The target is a fibroblast growth factor from Osteoglossocephalai, a group of bony fishes, and the sequence used may be just one domain of the protein. The site is built mainly from strands and loops, with lysines and arginines alongside a patch that offers nonpolar packing.

Target sequence: RTHEQRHASARDGEHLLGIKRLRRLYCNVGIGFHIQVLPDGKITGAHNENKYSLLEISSVDRGVVTLRGLISGLFIAMNDKGKLYGSGHYSNDCRFKESLLANHYNAYESAAYPGMYIGLSRTGKTKRGNRISPTMSMAHFLPRI

Starting minibinder, 63 residues: QETEEEEDDRLFDEFHRLGAQLPKGSPEQRRHFRLLHKYIRSGSIDDLREAVRIMREVVERLQ

Predicted structure:
């Protein structure tokens, strides 16, 4: 295989893995919240759309995404205790398995810590990911443009 | 009486409220992120307690 052909193969994989979607993620609990990534690293829900709720969702492996606040520049991340935080650098804590559920919402499961999910409470605060099940509406996110 | 988990949640909320008062791109904001990451790696409430104590002082000096 030529040098150019090897680069084309790497580019094909990187292109698929680098596909970026700009979405807001809506969780229909309480009064309804869009998850947002604030500049100080806080992850929380806001009822009204704002500039911090626009996320860059990037494919980084088969079925695995990162979720980065477009304006804040911070990744949504989860540690091994299920605590959500904003991270300025990519790490394994930033990797989430994106699944389409039977109800047509998405769930986001930590790839590093299986069984832990992104979720918002009825007041729009994050909950520890080890307390979230994919059957709970708290873990169900509708991607919106 | 407040449980340790309730204290952790309350302190984490306060930590972020303090961080929100810091100028973007400031040395204080970078310190806030370093303290955040130390707590995140350890999962220790002692690290969070210390982080909040430090950030209270930092914000007070900025006022």
């Amino acid at each position: 295989r030529t040098h150019e052909q090897r680069h084309a193969s790497a580019r094909d994989g990187e292109h698929l893995l680098g596909i970026k979607r700009l979405r807001r993620l809506y969780c229909n609990v309480g009064i309804g919240f869009h998850i947002q990534v604030l500049p100080d690293g806080k992850i929380t829900g806001a009822h009204n759309e704002n500039k911090y709720s626009l996320l860059e969702i990037s494919s980084v492996d088969r079925g695995v995404v990162t979720l980065r606040g477009l304006i804040s520049g911070l990744f949504i991340a989860m540690n091994d205790k299920g605590k959500l935080y904003g991270s300025g650098h990519y790490s394994n804590d930033c990797r989430f398995k994106e699944s389409l559920l039977a109800n047509h919402y998405n769930a986001y499961e930590s790839a590093a810590y299986p069984g832990m999910y992104i979720g918002l409470s009825r007041t729009g605060k994050t909950k520890r990911g080890n307390r979230i099940s994919p059957t709970m509406s708290m873990a169900h996110f509708l991607p919106r443009i | 009486q407040e449980t340790e988990e309730e204290e952790d949640d309350r302190l984490f909320d306060e930590f972020h409220r303090l961080g929100a008062q810091l100028p973007k791109g400031s040395p204080e904001q970078r310190r806030h992120f370093r303290l955040l990451h130390k707590y995140i790696r350890s999962g220790s409430i002692d690290d969070l307690r210390e982080a909040v104590r430090i950030m209270r002082e930092v914000v007070e000096r900025l006022q």

Every structure and outcome here is a prediction, with no binding experiment behind it.

The binder engages through two helices. On helix 1, E5, D8, D9 and D13 form salt bridges among the target's K83, K125, R128 and R131, while F12 lies against target K83 and H16 against target G41 and K42. On helix 2, F33 meets target D40 and L74, Y39 leans on target K83, and I40 sits against target N79, K83 and Y85. All mutations are in the binder.

## Trial 1: I40M

I40M, on helix 2, is predicted to be advantageous. Methionine keeps the backbone hydrogen bond to target N79 and the packing against K83 and Y85, and its unbranched chain may settle more easily on this surface. Elsewhere, binder D13, H32 and H37 pick up target K42, D40 and S87 respectively, while binder D9 loses its salt bridges, so the benefit need not be local. M40 is carried forward.

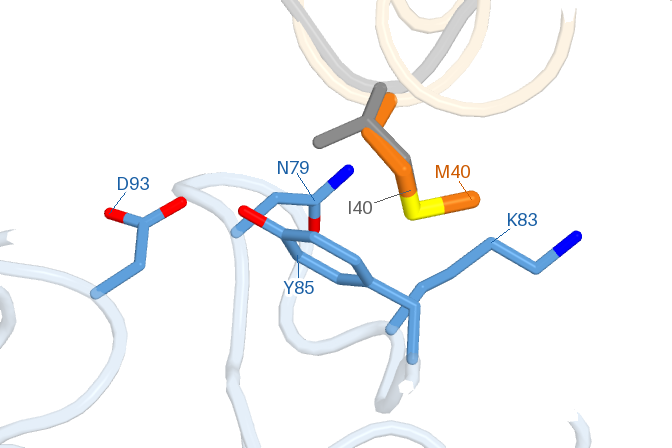
I40M, with the old side chain in gray, the new one in orange, and target N79, K83, Y85 and D93 in blue. In every panel, a dashed line is a polar contact in that particular model; some don't hold up in repeat predictions, and the text doesn't count them.

## Trial 2: H32R

With H32R, also on helix 2, the design ranks far lower than the best design so far. The histidine rests against target D40, where an arginine might seem a natural partner, yet the variant cannot be placed reliably on the target. The contacts do not explain why. H32 stays.

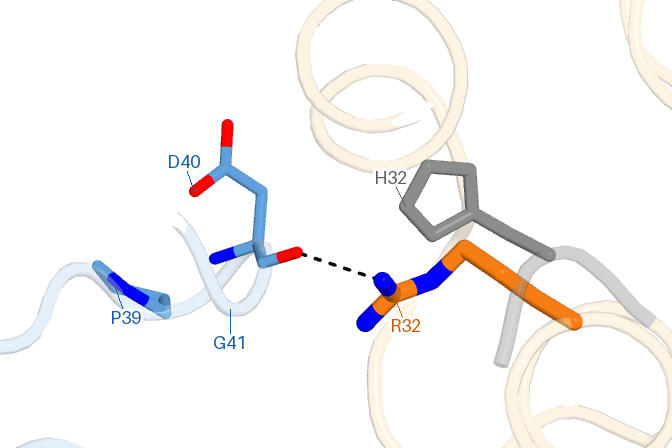
H32R beside target P39, D40 and G41.

## Trial 3: F12A and F33Y

Together, F12A and F33Y are predicted to be severely damaging. Binder F12 lies along target K83, and binder F33 covers target D40, G41 and L74. Alanine removes most of the first side chain, while tyrosine adds a hydroxyl that may be hard to accommodate. Either could explain why no convincing complex emerges, and both are dropped.

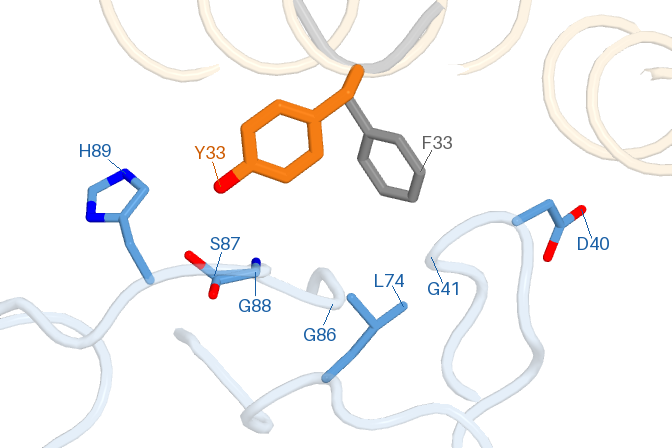
F33Y overlaid on the earlier design's pose, near target D40, G41, L74 and G86.

## Trial 4: A20F and L36E

The predicted effect of A20F on helix 1 with L36E on helix 2 is strongly negative. The original residues only graze the target, at its D40 and G86 respectively, but the variant has no dependable binding mode. A ring may crowd the target loop, or a carboxylate may be costly to bury. Neither is kept.

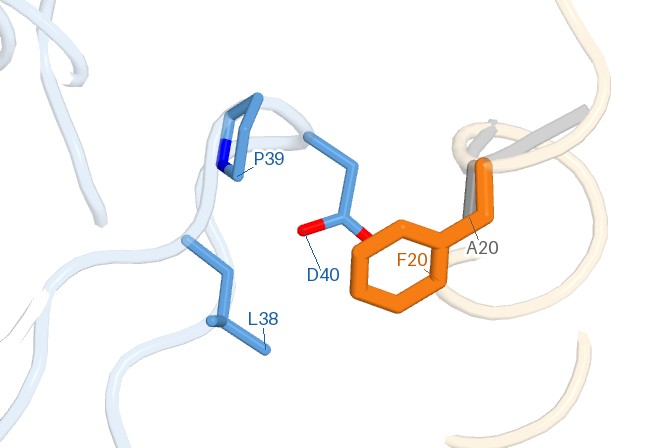
A20F superimposed on the earlier pose, with target L38, P39 and D40.

## Trial 5: D9E and H16F

Combining D9E and H16F on helix 1 is expected to enhance affinity. Binder H16 hydrogen-bonds to the backbone of target D40 and lies over D40, G41 and K42. Phenylalanine gives up the bond but keeps the packing, which suggests that a flat ring over the glycine matters more than polarity.

Position 9 goes from brushing target R128 to having no stable partner. Binder D13 also loses its bridge to target K42, and binder H32 its packing against target D40. F16 is the more tempting explanation, but neither mutation is tested alone. Both are carried forward.

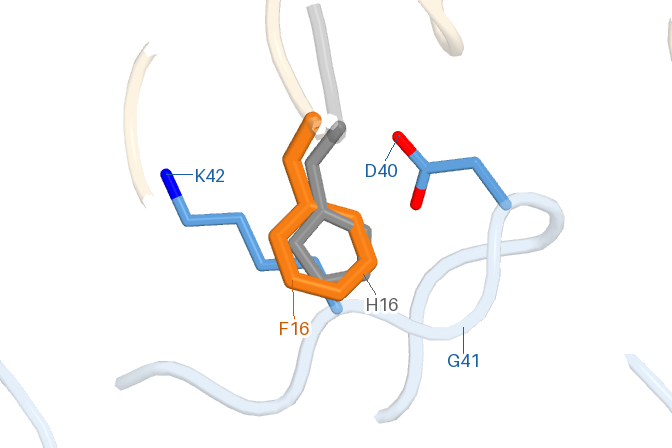
H16F against target D40, G41 and K42.

## Trial 6: D8E and Q29H

The variant carrying D8E and Q29H is far inferior by the score. Binder D8 bridges target K83 and R128, whereas Q29, on helix 2, hardly reaches target P39. Disturbed salt bridges are a plausible cause, but the variant's placement is too uncertain to read new contacts from it. Both mutations are set aside.

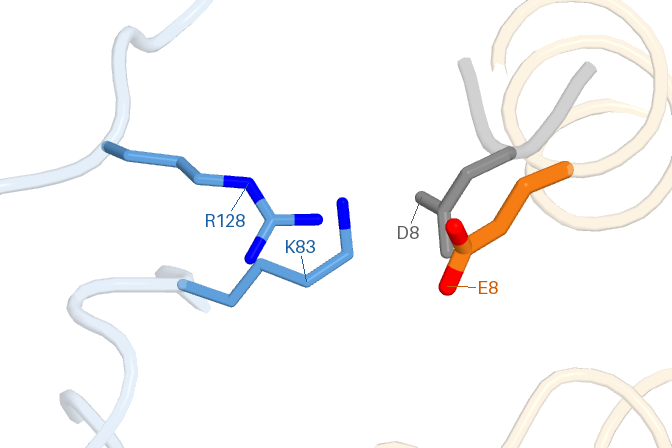
D8E with target K83 and R128.

## Trial 7: D8E

On its own, D8E ranks lower than the best design so far. Glutamate holds the salt bridge to target R128 but loses the one to K83. The charge is unchanged, so the shorter aspartate probably positions its carboxylate better between the two partners. The drop is milder than in trial 6, suggesting that Q29H adds to the harm there. D8 stays.

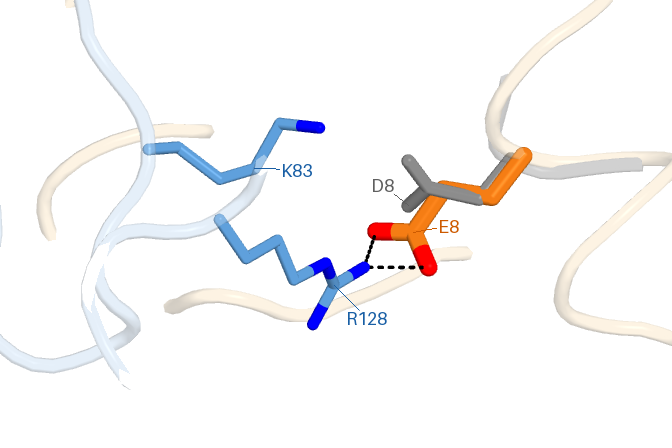
The single mutation D8E near target K83 and R128.

## Trial 8: F12L and L36D

F12L with L36D is expected to reduce affinity sharply. The binder loses its aromatic ring against target K83 and gains a charge where leucine skims target G86, and no clear bound arrangement remains. As in trial 4, an acid at position 36 may be unwelcome, though again a second mutation shares suspicion. The pair is discarded.

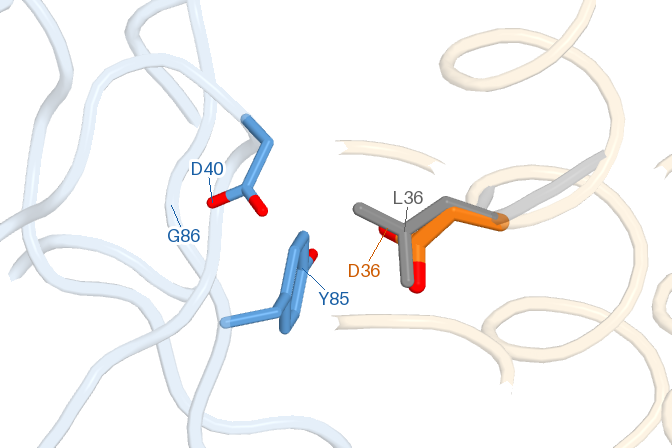
L36D laid onto the earlier pose, near target D40, Y85 and G86.

## Trial 9: E5D and H32F

Introducing E5D and H32F has a large negative predicted effect. Binder E5, early in helix 1, pairs with target R131, and aspartate may be too short to do the same. Binder H32 by now makes only glancing contact with target D40, an acid that offers phenylalanine little. Without a trustworthy complex these remain guesses, and neither mutation is retained.

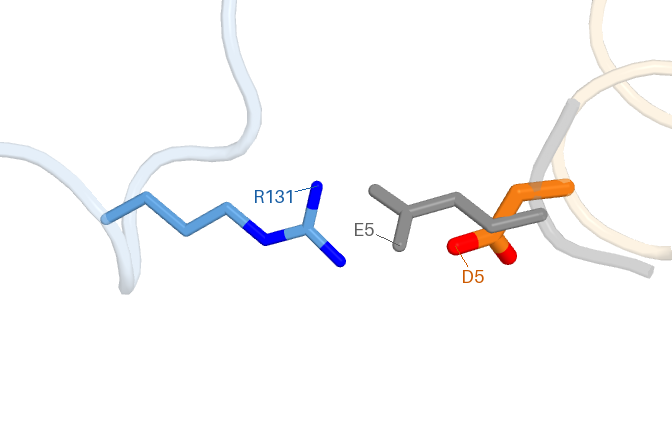
E5D next to target R131.

## Trial 10: D8T and K24L

D8T and K24L give a design that ranks far lower. Threonine lacks the charge with which binder D8 holds target K83 and R128, while K24 sits in a binder loop with no lasting target contact. That makes position 8 the likelier reason the binder finds no settled orientation, although an effect on the loop is possible. Both are dropped.

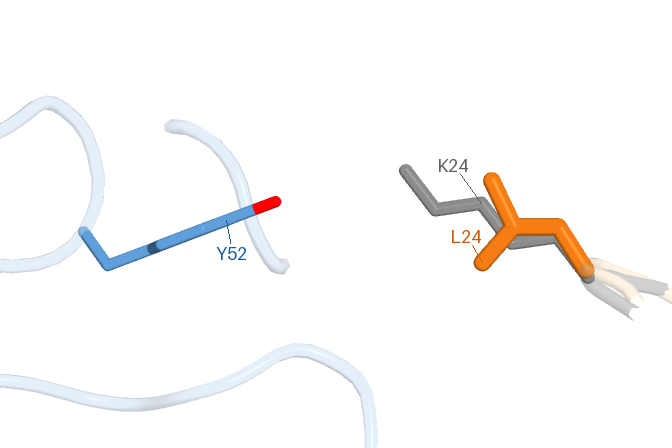
K24L overlaid on the earlier pose, with target Y52.

## Trial 11: F12V and F16Q

The pair F12V and F16Q is predicted to be highly damaging. These binder rings sit a turn apart on helix 1, the first against target K83 and the second over target D40, G41 and K42. A small branched residue and a flexible polar one probably cannot replace that broad surface, and the variant docks without any certainty. Both rings stay.

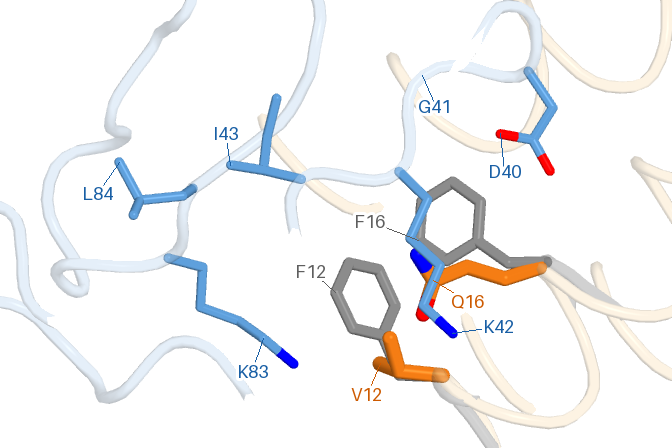
F16Q and F12V on the earlier pose, with target D40, G41, K42 and K83.

## Trial 12: F12Q and R41A

By the score, F12Q with R41A is greatly inferior to the best design so far. One mutation removes the ring beside target K83, and the other removes a helix 2 arginine that lightly contacts target D93. No reliable complex is found, and either loss could be responsible. Neither mutation goes forward.

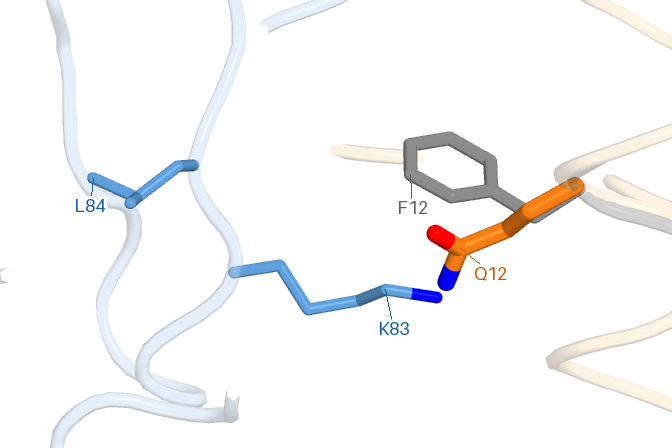
F12Q superimposed on the earlier pose, beside target K83 and L84.

## Trial 13: R41V

R41V alone is expected to reduce affinity substantially. The arginine's marginal contact with target D93 gives way to no consistent contact, and binder F33 loses its packing against target G41. These are small changes for so large a penalty. Arginine may supply longer-range attraction to the acid, or valine, a poorer helix former, may unsettle helix 2. R41 is kept.

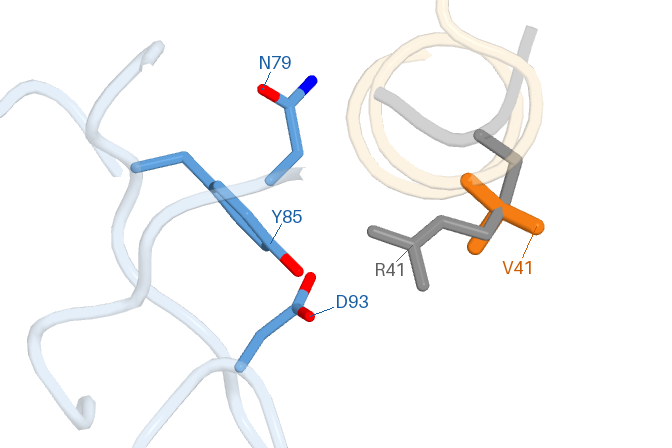
R41V near target N79, Y85 and D93.

## Trial 14: D8W and F33Q

For D8W with F33Q, the predicted effect is heavily negative. Tryptophan cannot make the aspartate's salt bridges to target K83 and R128, and glutamine is probably a poor substitute for the ring over target D40, G41 and L74. With contacts on both helices altered, the binder has no well-defined position. Both mutations are rejected.

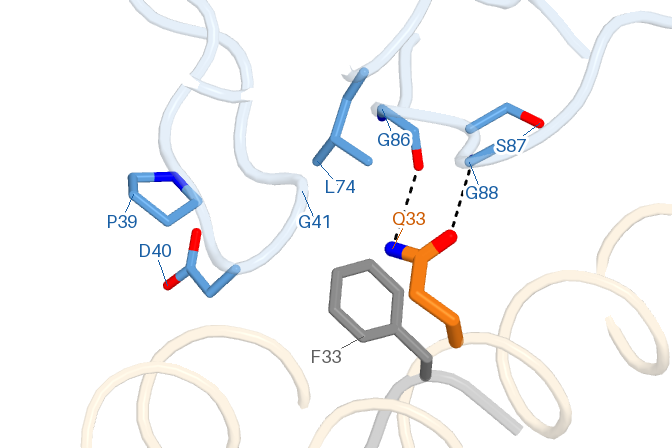
F33Q among target D40, G41, L74 and G86.

## Trial 15: L36Y

The single mutation L36Y ranks far below the best design so far. Leucine only just reaches target G86, so there might appear to be space to fill, but the tyrosine variant yields no credible complex. Taken with the earlier acidic substitutions, this suggests a position suited to a moderately sized nonpolar side chain. L36 stays.

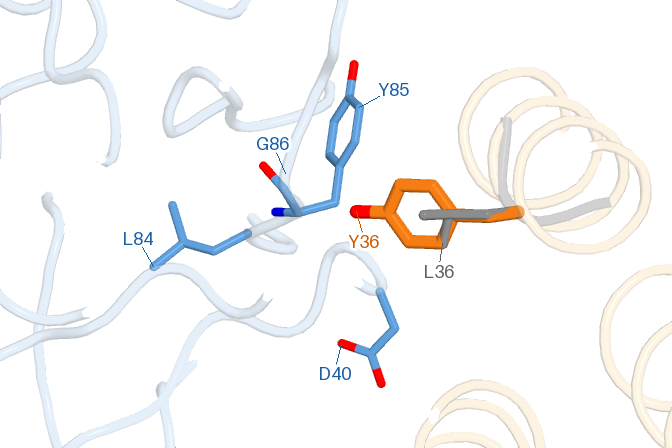
L36Y laid onto the earlier pose, with target D40, L84, Y85 and G86.

## Trial 16: M40Y and R41N

M40Y and R41N, neighbours on helix 2, are predicted to be very damaging together. Methionine fits against target N79, K83 and Y85, where a rigid ring may not, and asparagine removes the positive charge near target D93. The variant's binding mode is unresolved, so neither idea can be checked. Both mutations are left behind.

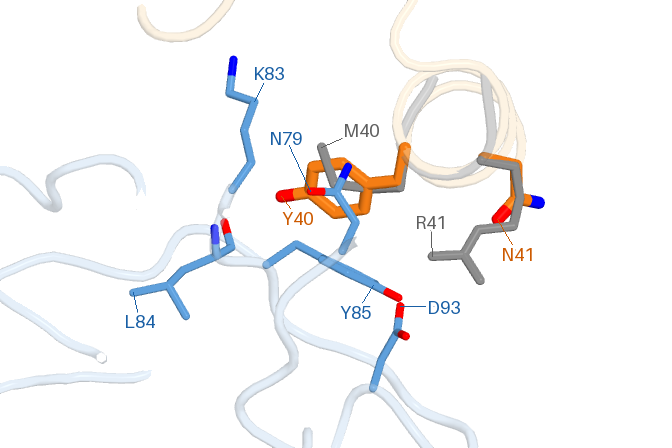
M40Y and R41N on the earlier pose, near target N79, K83, Y85 and D93.

## Trial 17: F12W and H37D

With F12W and H37D, the design ranks higher than the best design so far. Tryptophan keeps the packing against target K83, and its larger ring may cover more of the lysine. On helix 2, position 37 exchanges packing against target S87 for a faint contact with target Y85, and its new negative charge might suit the generally basic site. The contributions cannot be separated, and both mutations are kept.

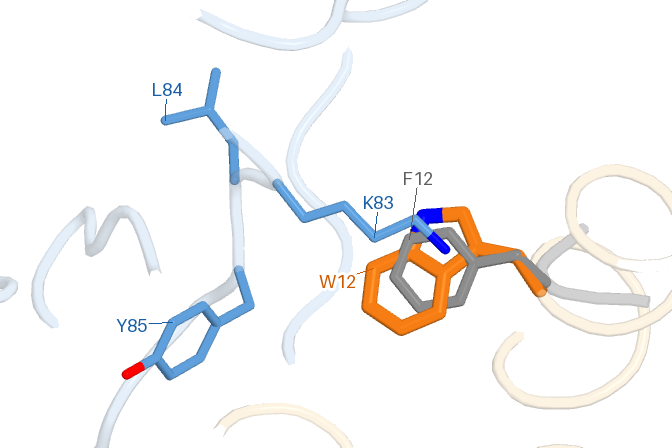
F12W beside target K83, L84 and Y85.

## The resulting design

The best design overall carries D9E, F12W, H16F, H37D and I40M, and it ranks far higher than the start.

Final sequence: QETEEEEDERLWDEFFRLGAQLPKGSPEQRRHFRLLDKYMRSGSIDDLREAVRIMREVVERLQ

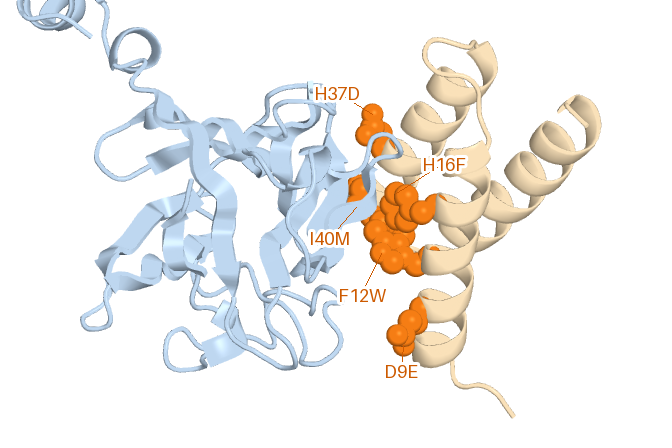
The whole final complex, with the target in pale blue, the binder in pale orange and side chains that differ from the start as orange spheres.

## What this target wants from a binder

The predictions favor acids on helix 1 facing the target's basic residues. In the final model, binder E5 pairs with target R131, binder D8 with target K83 and R128, and binder E9 and D13 with target K125. Length matters as well as charge, since even glutamate ranks below aspartate at position 8.

They also favor aromatic rings at binder positions 12, 16 and 33, with tryptophan against target K83 and phenylalanines around target D40 and G41, although all the evidence here comes from paired mutations. On helix 2, flexible methionine is preferred at 40, against target N79, K83 and Y85. Around it, binder L36 rests on target Y85, binder Y39 hydrogen-bonds to target K83, and binder R41 forms a salt bridge with target D93.

The changes to avoid, by these predictions, are replacing the rings with smaller or more polar side chains and giving up the aspartate at 8. Modest contacts also deserve caution: H32R, L36Y and R41V each alter a residue that looks minor at the time, and each alone carries a large predicted penalty.